Designing a minibinder against a DUF1905 domain-containing protein

The target is a DUF1905 domain-containing protein from Ornithinimicrobium.

Target sequence: MRGPDTDADFIPDLAFVAEVVEWRGPAPFYFVVAPPEESEWLTGIMRDVTYGWGMIPVMGRVGRTDFTTSLWPRKGTWWVPLKDAVRRAEGIDLGDVIGVELSVQPASGHQRP

Starting binder sequence: SIIEFLEELKENFEEVLENPSEYLKELKKYIKEEKGLSKKTKKRIKDFLKMFGDFVDGYPEETKQIEEILKMLQ

Computed backbone of the complex, before any changes:
Amino acid sequence: MRGPDTDADFIPDLAFVAEVVEWRGPAPFYFVVAPPEESEWLTGIMRDVTYGWGMIPVMGRVGRTDFTTSLWPRKGTWWVPLKDAVRRAEGIDLGDVIGVELSVQPASGHQRP
Amino acid sequence: SIIEFLEELKENFEEVLENPSEYLKELKKYIKEEKGLSKKTKKRIKDFLKMFGDFVDGYPEETKQIEEILKMLQ
């Protein structure tokens, strides 16, 4: 965890509270689902910001941990993956209710293949 | 074709998440069978793998498969 000075540049487009859920597979992976109003907003901007798969690149913050990820549209909602590093840093487990802040990533951001 | 397969990945993402290694194997097969991939198609595959990597984070086999496919596209 680093100091708060970079927080001055992080202006979230969305902030919400959501429950950590899992998706079934060979092993579980973990998400939060953006609430209905936030999901509607994301759907409305997707075409302007997507990199061609309908995904929305974002910078996110949970607690004191910043991360980047891609949001997945599913049945009118938007799913926010919670990577292992983020969950470990914040002590996040399945079923926890967490606050999530998201900022849509500029095209020239730090996201790389 | 690889283009049709990529559309199937998008349309069937729920099934892809339930069977990630199988779909990555199939993607690899399509890439090997295609005669020369356009720059646009390579970018589309790379973007898929970047996104998909976020969803299979923590899964060693799928992570290795993604890395192998990315190397094939260089």

All structures and binding effects described here come from computation, not from experiment.

Round 1. Three mutations alter the binder's fourth helix: F48->V, M51->T and F55->L. In the starting design, F48 rests on target W53, M51 on target Y51, M55, S70 and W72, and F55 on target W72 and P81. Computed binding goes down sharply, and the start remains the current lead. The variant cannot be placed reliably on the target. Shrinking three hydrophobic side chains probably leaves this surface poorly covered.

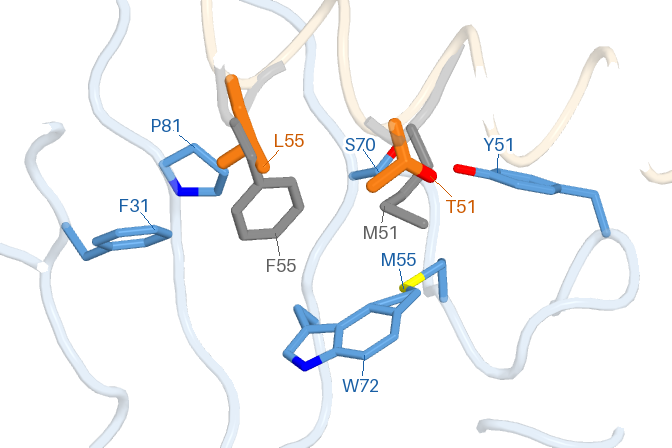
Binder F55->L and M51->T, overlaid on the earlier pose near target Y51, M55, W72 and P81, with old side chains gray, new ones orange and target residues blue. In every panel, a dashed line is a polar contact in that particular model; the description keeps to bonds found in a majority of the models.

Round 2. M51->I comes alone, replacing the methionine that touches target Y51, M55, S70 and W72. The variant ranks lower and is dropped. Its binding pose is uncertain. Isoleucine is branched and less flexible, so it may fit poorly among the present neighboring side chains.

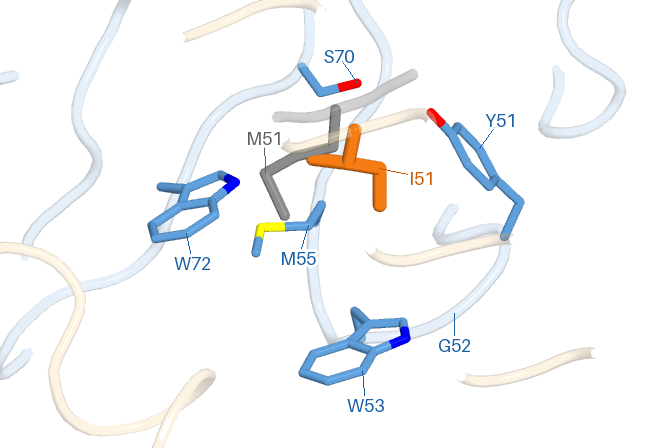
Binder M51->I near target Y51, W53, M55, S70 and W72.

Round 3. L17->F changes a second-helix leucine that lies against target W23 and F29. This is predicted to weaken binding, so the leucine stays. No dependable pose emerges, though a rigid ring may be too bulky between these aromatics.

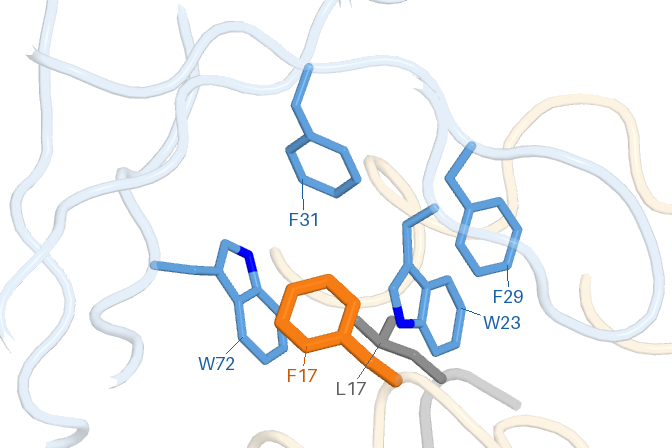
Binder L17->F near target W23, F29, F31 and W72.

Round 4. Y23->F, E26->K and E33->K fall in the binder's third helix, and none of the old residues touches the target consistently. The set ranks far lower and is discarded. The complex is not modelled with confidence, and direct contacts do not explain the loss.

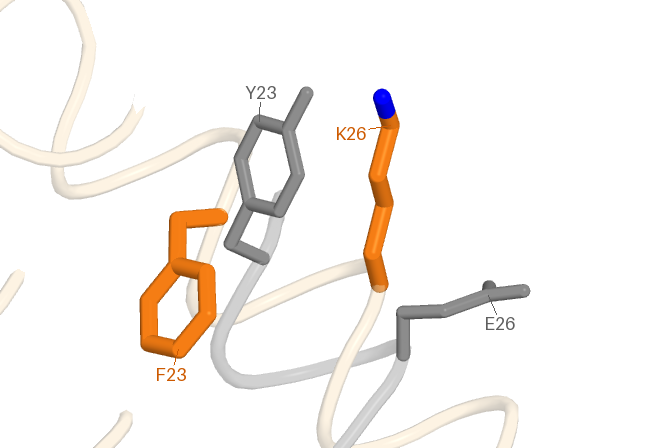
Binder Y23->F and E26->K, with no target residue close enough to draw.

Round 5. M51->I is paired with F52->L in the fourth helix. M51 touches target Y51, M55, S70 and W72, while F52 has no lasting target contact. The pair is predicted to improve binding, and both mutations enter the current lead. I51 meets target Y51, W53, M55 and S70. Binder K10 gains a hydrogen bond to the target G52 backbone, binder F13 reaches target M55, and binder E14 gains packing with target W72 while losing it with R74. Since M51->I alone ranks lower, L52 makes the difference here. It stays off the target, so it may act by letting the helices settle around the isoleucine.

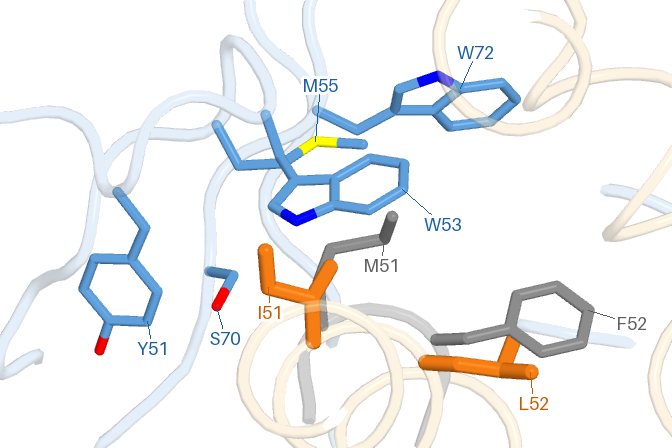
Binder M51->I and F52->L near target Y51, W53, M55, S70 and W72.

Round 6. The mutations are L6->I, D47->A and Y59->H. First-helix L6 touches target W53, and fourth-helix D47 touches target Y51. Loop residue Y59 lies on target A27 and F29 and hydrogen-bonds to the backbone of A27 and P28. Computed binding goes down, and none is kept. I6 still meets W53, but A47 leaves Y51 and H59 loses the A27 bond. Contacts of binder L9, K10 and F13 also shift, so the cost may be shared.

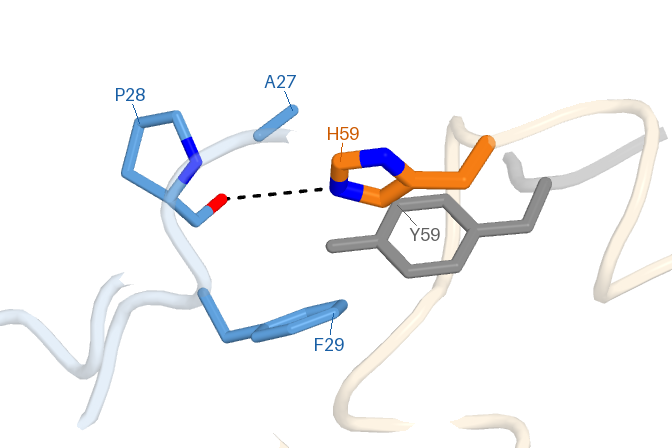
Binder Y59->H near target A27, P28 and F29.

Round 7. L9->M, L17->Q and K50->R affect three helices. L9 leans on target W53, L17 on target W72, and K50 hydrogen-bonds to target Y51. Together they are predicted to impair binding severely and are dropped. With no trustworthy pose, one suspect is the polar glutamine facing an aromatic surface.

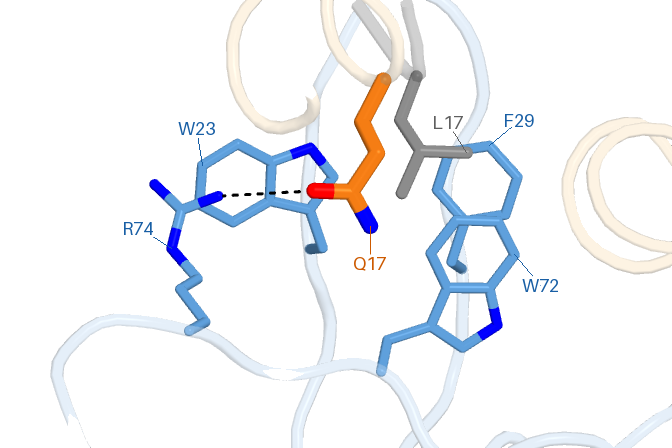
Binder L17->Q near target W23, F29, W72 and R74.

Round 8. L9->Q, D47->A and I51->E replace residues touching, respectively, target W53, target Y51, and the target patch of Y51, W53, M55 and S70. This variant ranks far below the current lead, which stands. Its placement is unresolved. Burying a glutamate in a largely nonpolar patch would be costly, although the other mutations may contribute.

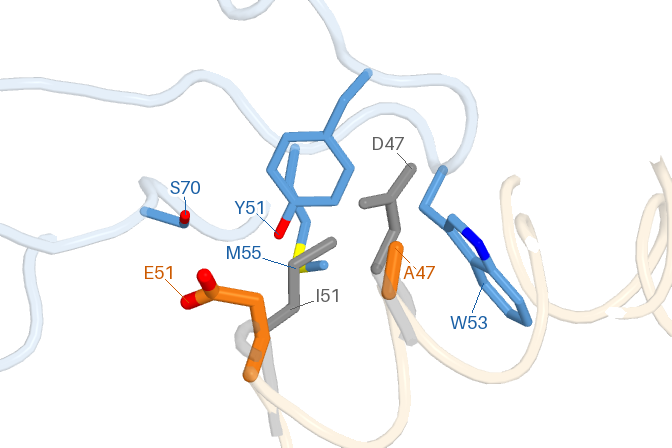
Binder I51->E and D47->A near target Y51, W53, M55 and S70.

Round 9. R44->E reverses a charge in the fourth helix. The arginine lies against target W53 and hydrogen-bonds to it through its own backbone. Predicted binding weakens, so R44 stays. E44 keeps the backbone bond but loses the packing, and the contacts of binder K10 with target G52 and binder I51 with target S70 disappear. A long, positive side chain probably suits the tryptophan ring better than a shorter, negative one.

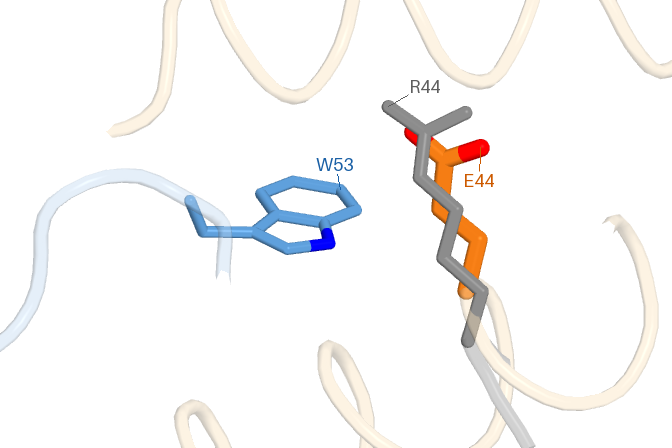
Binder R44->E beside target W53.

Round 10. E18->R and F55->H change a second-helix glutamate touching target W23 and the phenylalanine set among target F31, W72 and P81. Computed binding falls steeply, and both are rejected. No clear pose is found. Histidine may be too polar for this hydrophobic site, but its effect is not isolated.

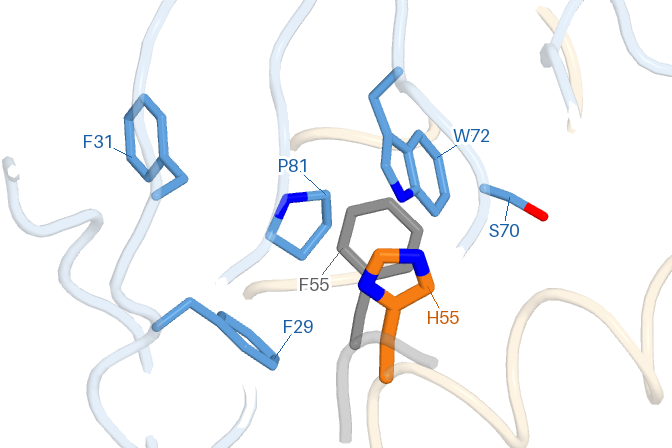
Binder F55->H near target F29, F31, W72 and P81.

Round 11. K10->Q replaces the first-helix lysine that touches target W53 and hydrogen-bonds to the target G52 backbone. The mutation is predicted to impair binding and is not kept. Q10 still meets W53, but the hydrogen bond is gone, plausibly because glutamine lacks lysine's reach and charge.

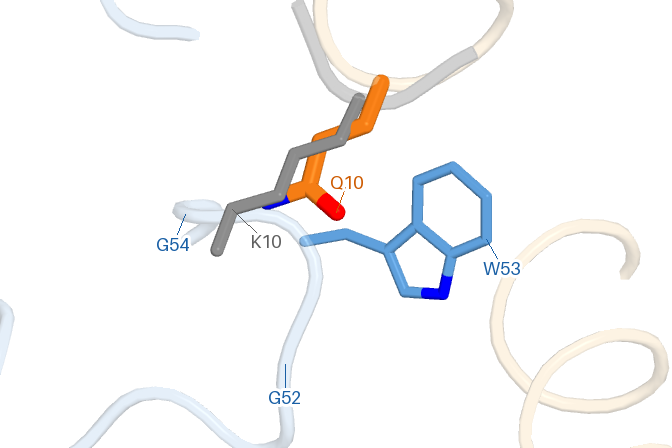
Binder K10->Q near target G52, W53 and G54.

Round 12. L17->I, R44->N and G58->R come together. L17 touches target W72, R44 packs and bonds with target W53, and loop residue G58 only grazes target D84. The design ranks much lower and is set aside. I17 reaches target W23, F29 and W72, and N44 still engages W53. R58 meets D84 but brings its positive charge close to target R87. That repulsion may contribute, as may the loosened hold of binder I51 and D54 on target S70.

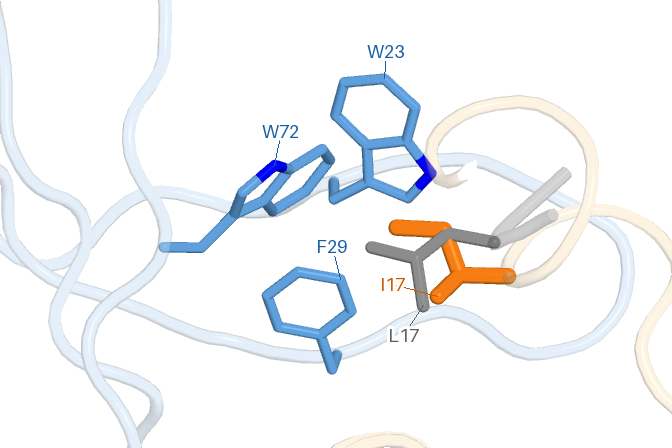
Binder L17->I near target W23, F29 and W72.

Round 13. F13->W and E14->I alter neighbors in the second helix. F13 sits against target M55 and W72, while E14 touches target W23 and W72 and forms a salt bridge with target R74. A large drop in computed binding follows, and the current lead is unchanged. The pose is uncertain, but isoleucine cannot form the salt bridge, and tryptophan may crowd the site.

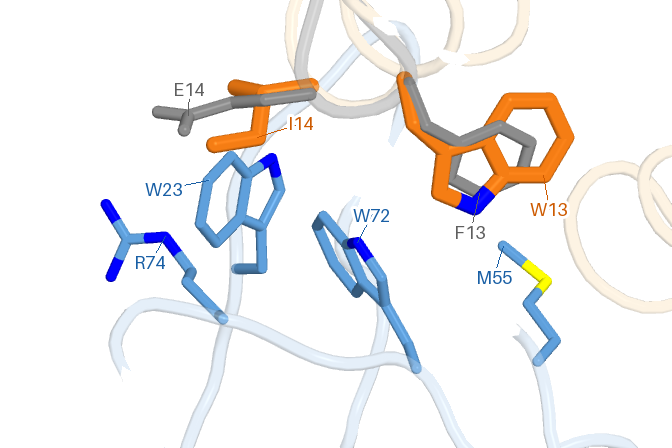
Binder E14->I and F13->W near target W23, M55, W72 and R74.

Round 14. The mutations are E26->K, G58->D and K64->E. E26 in the third helix and K64 in the fifth have no regular target contact, and G58 just brushes target D84. The set is predicted to strengthen binding, and all three join the current lead. D58 touches target K83 and D84, hydrogen-bonds to the D84 backbone and forms a salt bridge with target R87. K26 and E64 remain off the target. Charge pairing is the likeliest explanation, consistent with the arginine in round 12, although D58 is not tested alone.

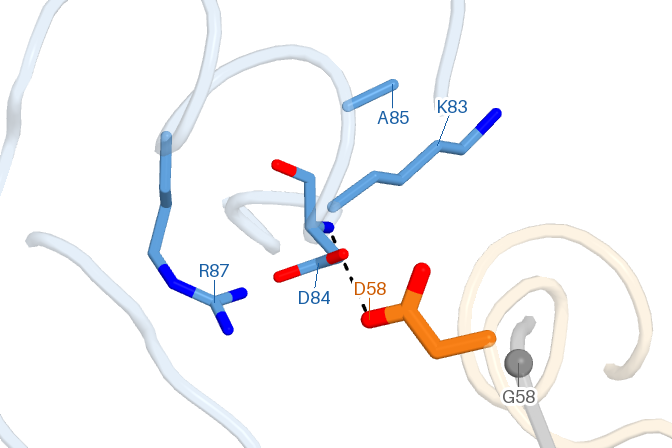
Binder G58->D near target K83, D84 and R87.

Round 15. E62->W replaces a fifth-helix glutamate that makes no sustained contact with the target. Computed binding goes up greatly, and W62 is carried into the current lead. The tryptophan lies against target P26 and F29, while binder D54 loses its salt bridge with target K83. Its broad ring probably extends the interface over nonpolar surface, more than repaying that loss.

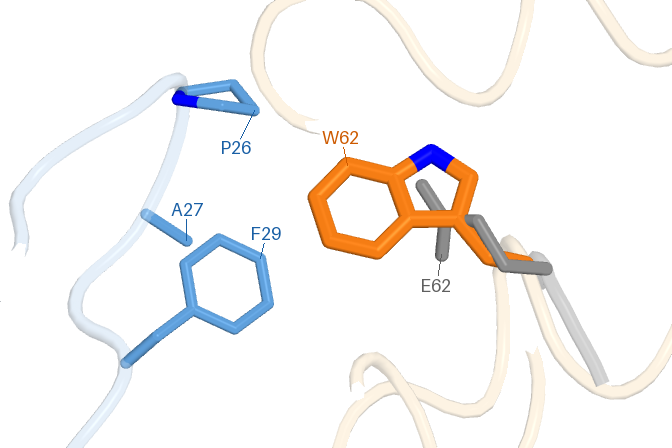
Binder E62->W near target P26, A27 and F29.

Round 16. L6->R, L17->H and Y59->F are combined. L6 touches target W53, and L17 target W23 and W72. Y59 lies on target A27 and F29 and bonds to the target P28 backbone. The variant ranks far lower and is discarded. It has no reliable pose. Two leucines turn polar and the tyrosine loses its hydroxyl, and any of these changes could matter.

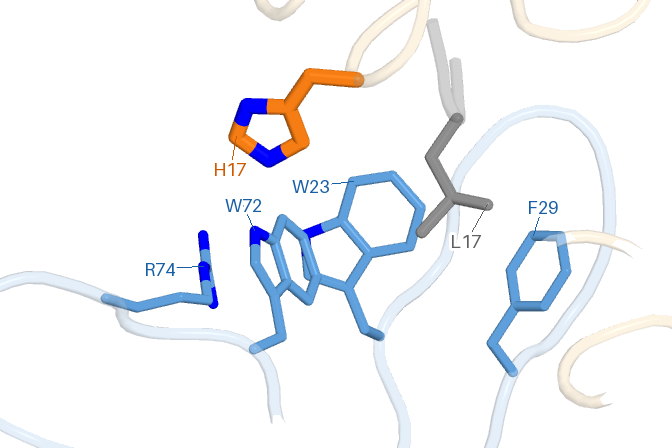
Binder L17->H, overlaid on the earlier pose near target W23, F29, W72 and R74.

Round 17. I51->L, D58->A and Y59->V change the fourth helix and the following loop. I51 contacts target Y51, W53, M55 and S70, D58 engages target K83, D84 and R87, and Y59 meets target A27, P28 and F29. The mutations are predicted to weaken binding greatly, and none is retained. L51 keeps only W53 and M55, A58 loses the salt bridge and hydrogen bond, and V59 hardly reaches A27. The losses probably add up.

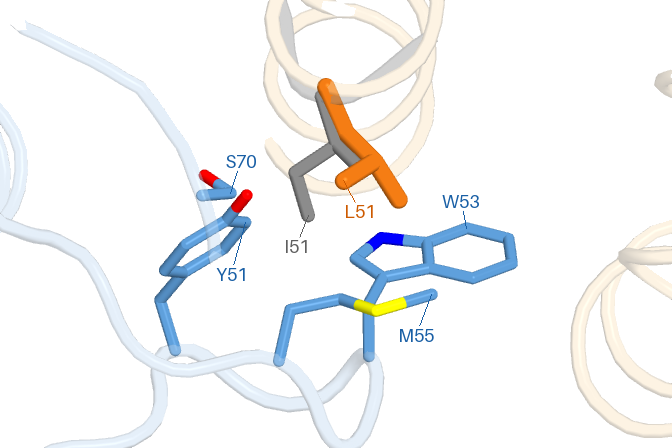
Binder I51->L near target Y51, W53, M55 and S70.

Round 18. R44->A and W62->Y replace the arginine on target W53 and the tryptophan on target P26 and F29. Computed binding drops heavily, so both originals stay. A44 scarcely touches W53, and Y62 reaches only P26. Binder D47 also loses target Y51, and binder I51 loses target S70. Both replacements seem too small to cover the same surface.

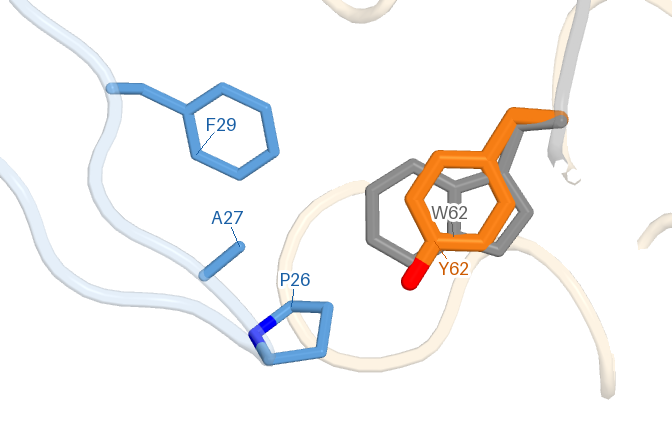
Binder W62->Y near target P26, A27 and F29.

Round 19. The mutations are F55->H, W62->Y and M72->L. F55 sits among target F31, S70, W72 and P81, W62 covers target P26 and F29, and fifth-helix M72 has no persistent target contact. The variant ranks far lower and is dropped. H55 keeps the same neighbors and L72 stays off the target, but Y62 only skims P26. Lost coverage and a more polar ring at 55 probably outweigh a new salt bridge between binder D57 and target K83.

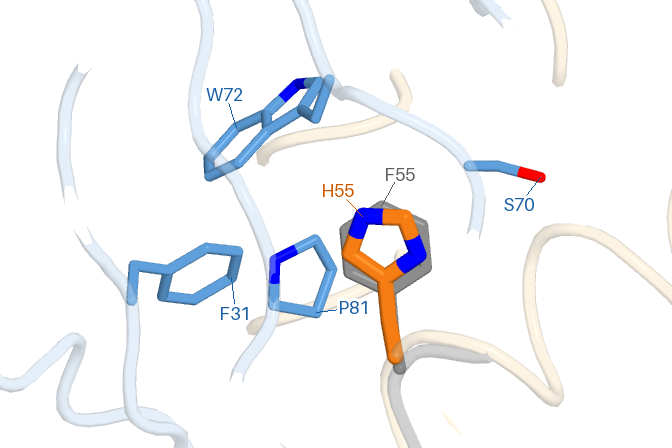
Binder F55->H near target F31, S70, W72 and P81.

The best design is the one from round 15, carrying E26->K, M51->I, F52->L, G58->D, E62->W and K64->E. It ranks far higher than the start, and its interface is predicted with confidence.

Final binder sequence: SIIEFLEELKENFEEVLENPSEYLKKLKKYIKEEKGLSKKTKKRIKDFLKILGDFVDDYPEWTEQIEEILKMLQ

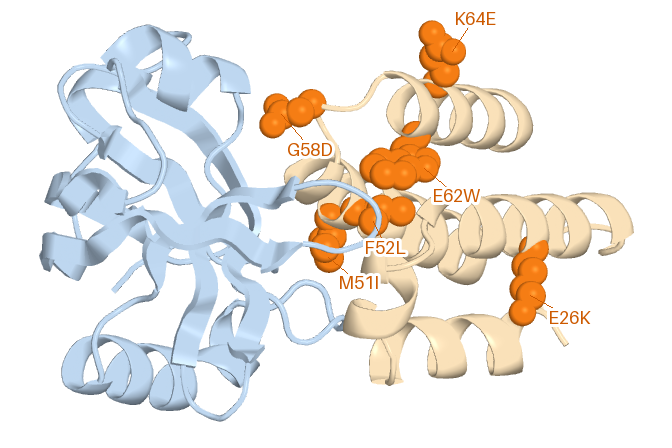
The final complex, with the target pale blue, the binder pale orange and side chains that differ from the start as orange spheres.

The predictions favor broad hydrophobic coverage of this target's aromatic residues. Binder L6, L9, F48 and the long side chain of R44 gather around target W53. Binder F13, L17 and F55 surround target W72, with leucine preferred to phenylalanine at 17. Isoleucine at binder 51 fits target Y51, W53 and M55 when paired with leucine at 52. The largest predicted gain comes from tryptophan at binder 62, over target P26 and F29, where binder Y59 also contributes a ring.

The favored polar contacts join binder K10 to the target G52 backbone, binder D54 to target S70, and binder Y59 to the target P28 backbone. Acidic residues at binder 14 and 58 pair with target R74 and R87.

The predictions argue against shortening binder K10 or making position 44 acidic. They also disfavor polar replacements at binder 17, 51 and 55, smaller side chains at 59 and 62, and a positive charge at 58, though these lessons come from combined mutations and are less certain.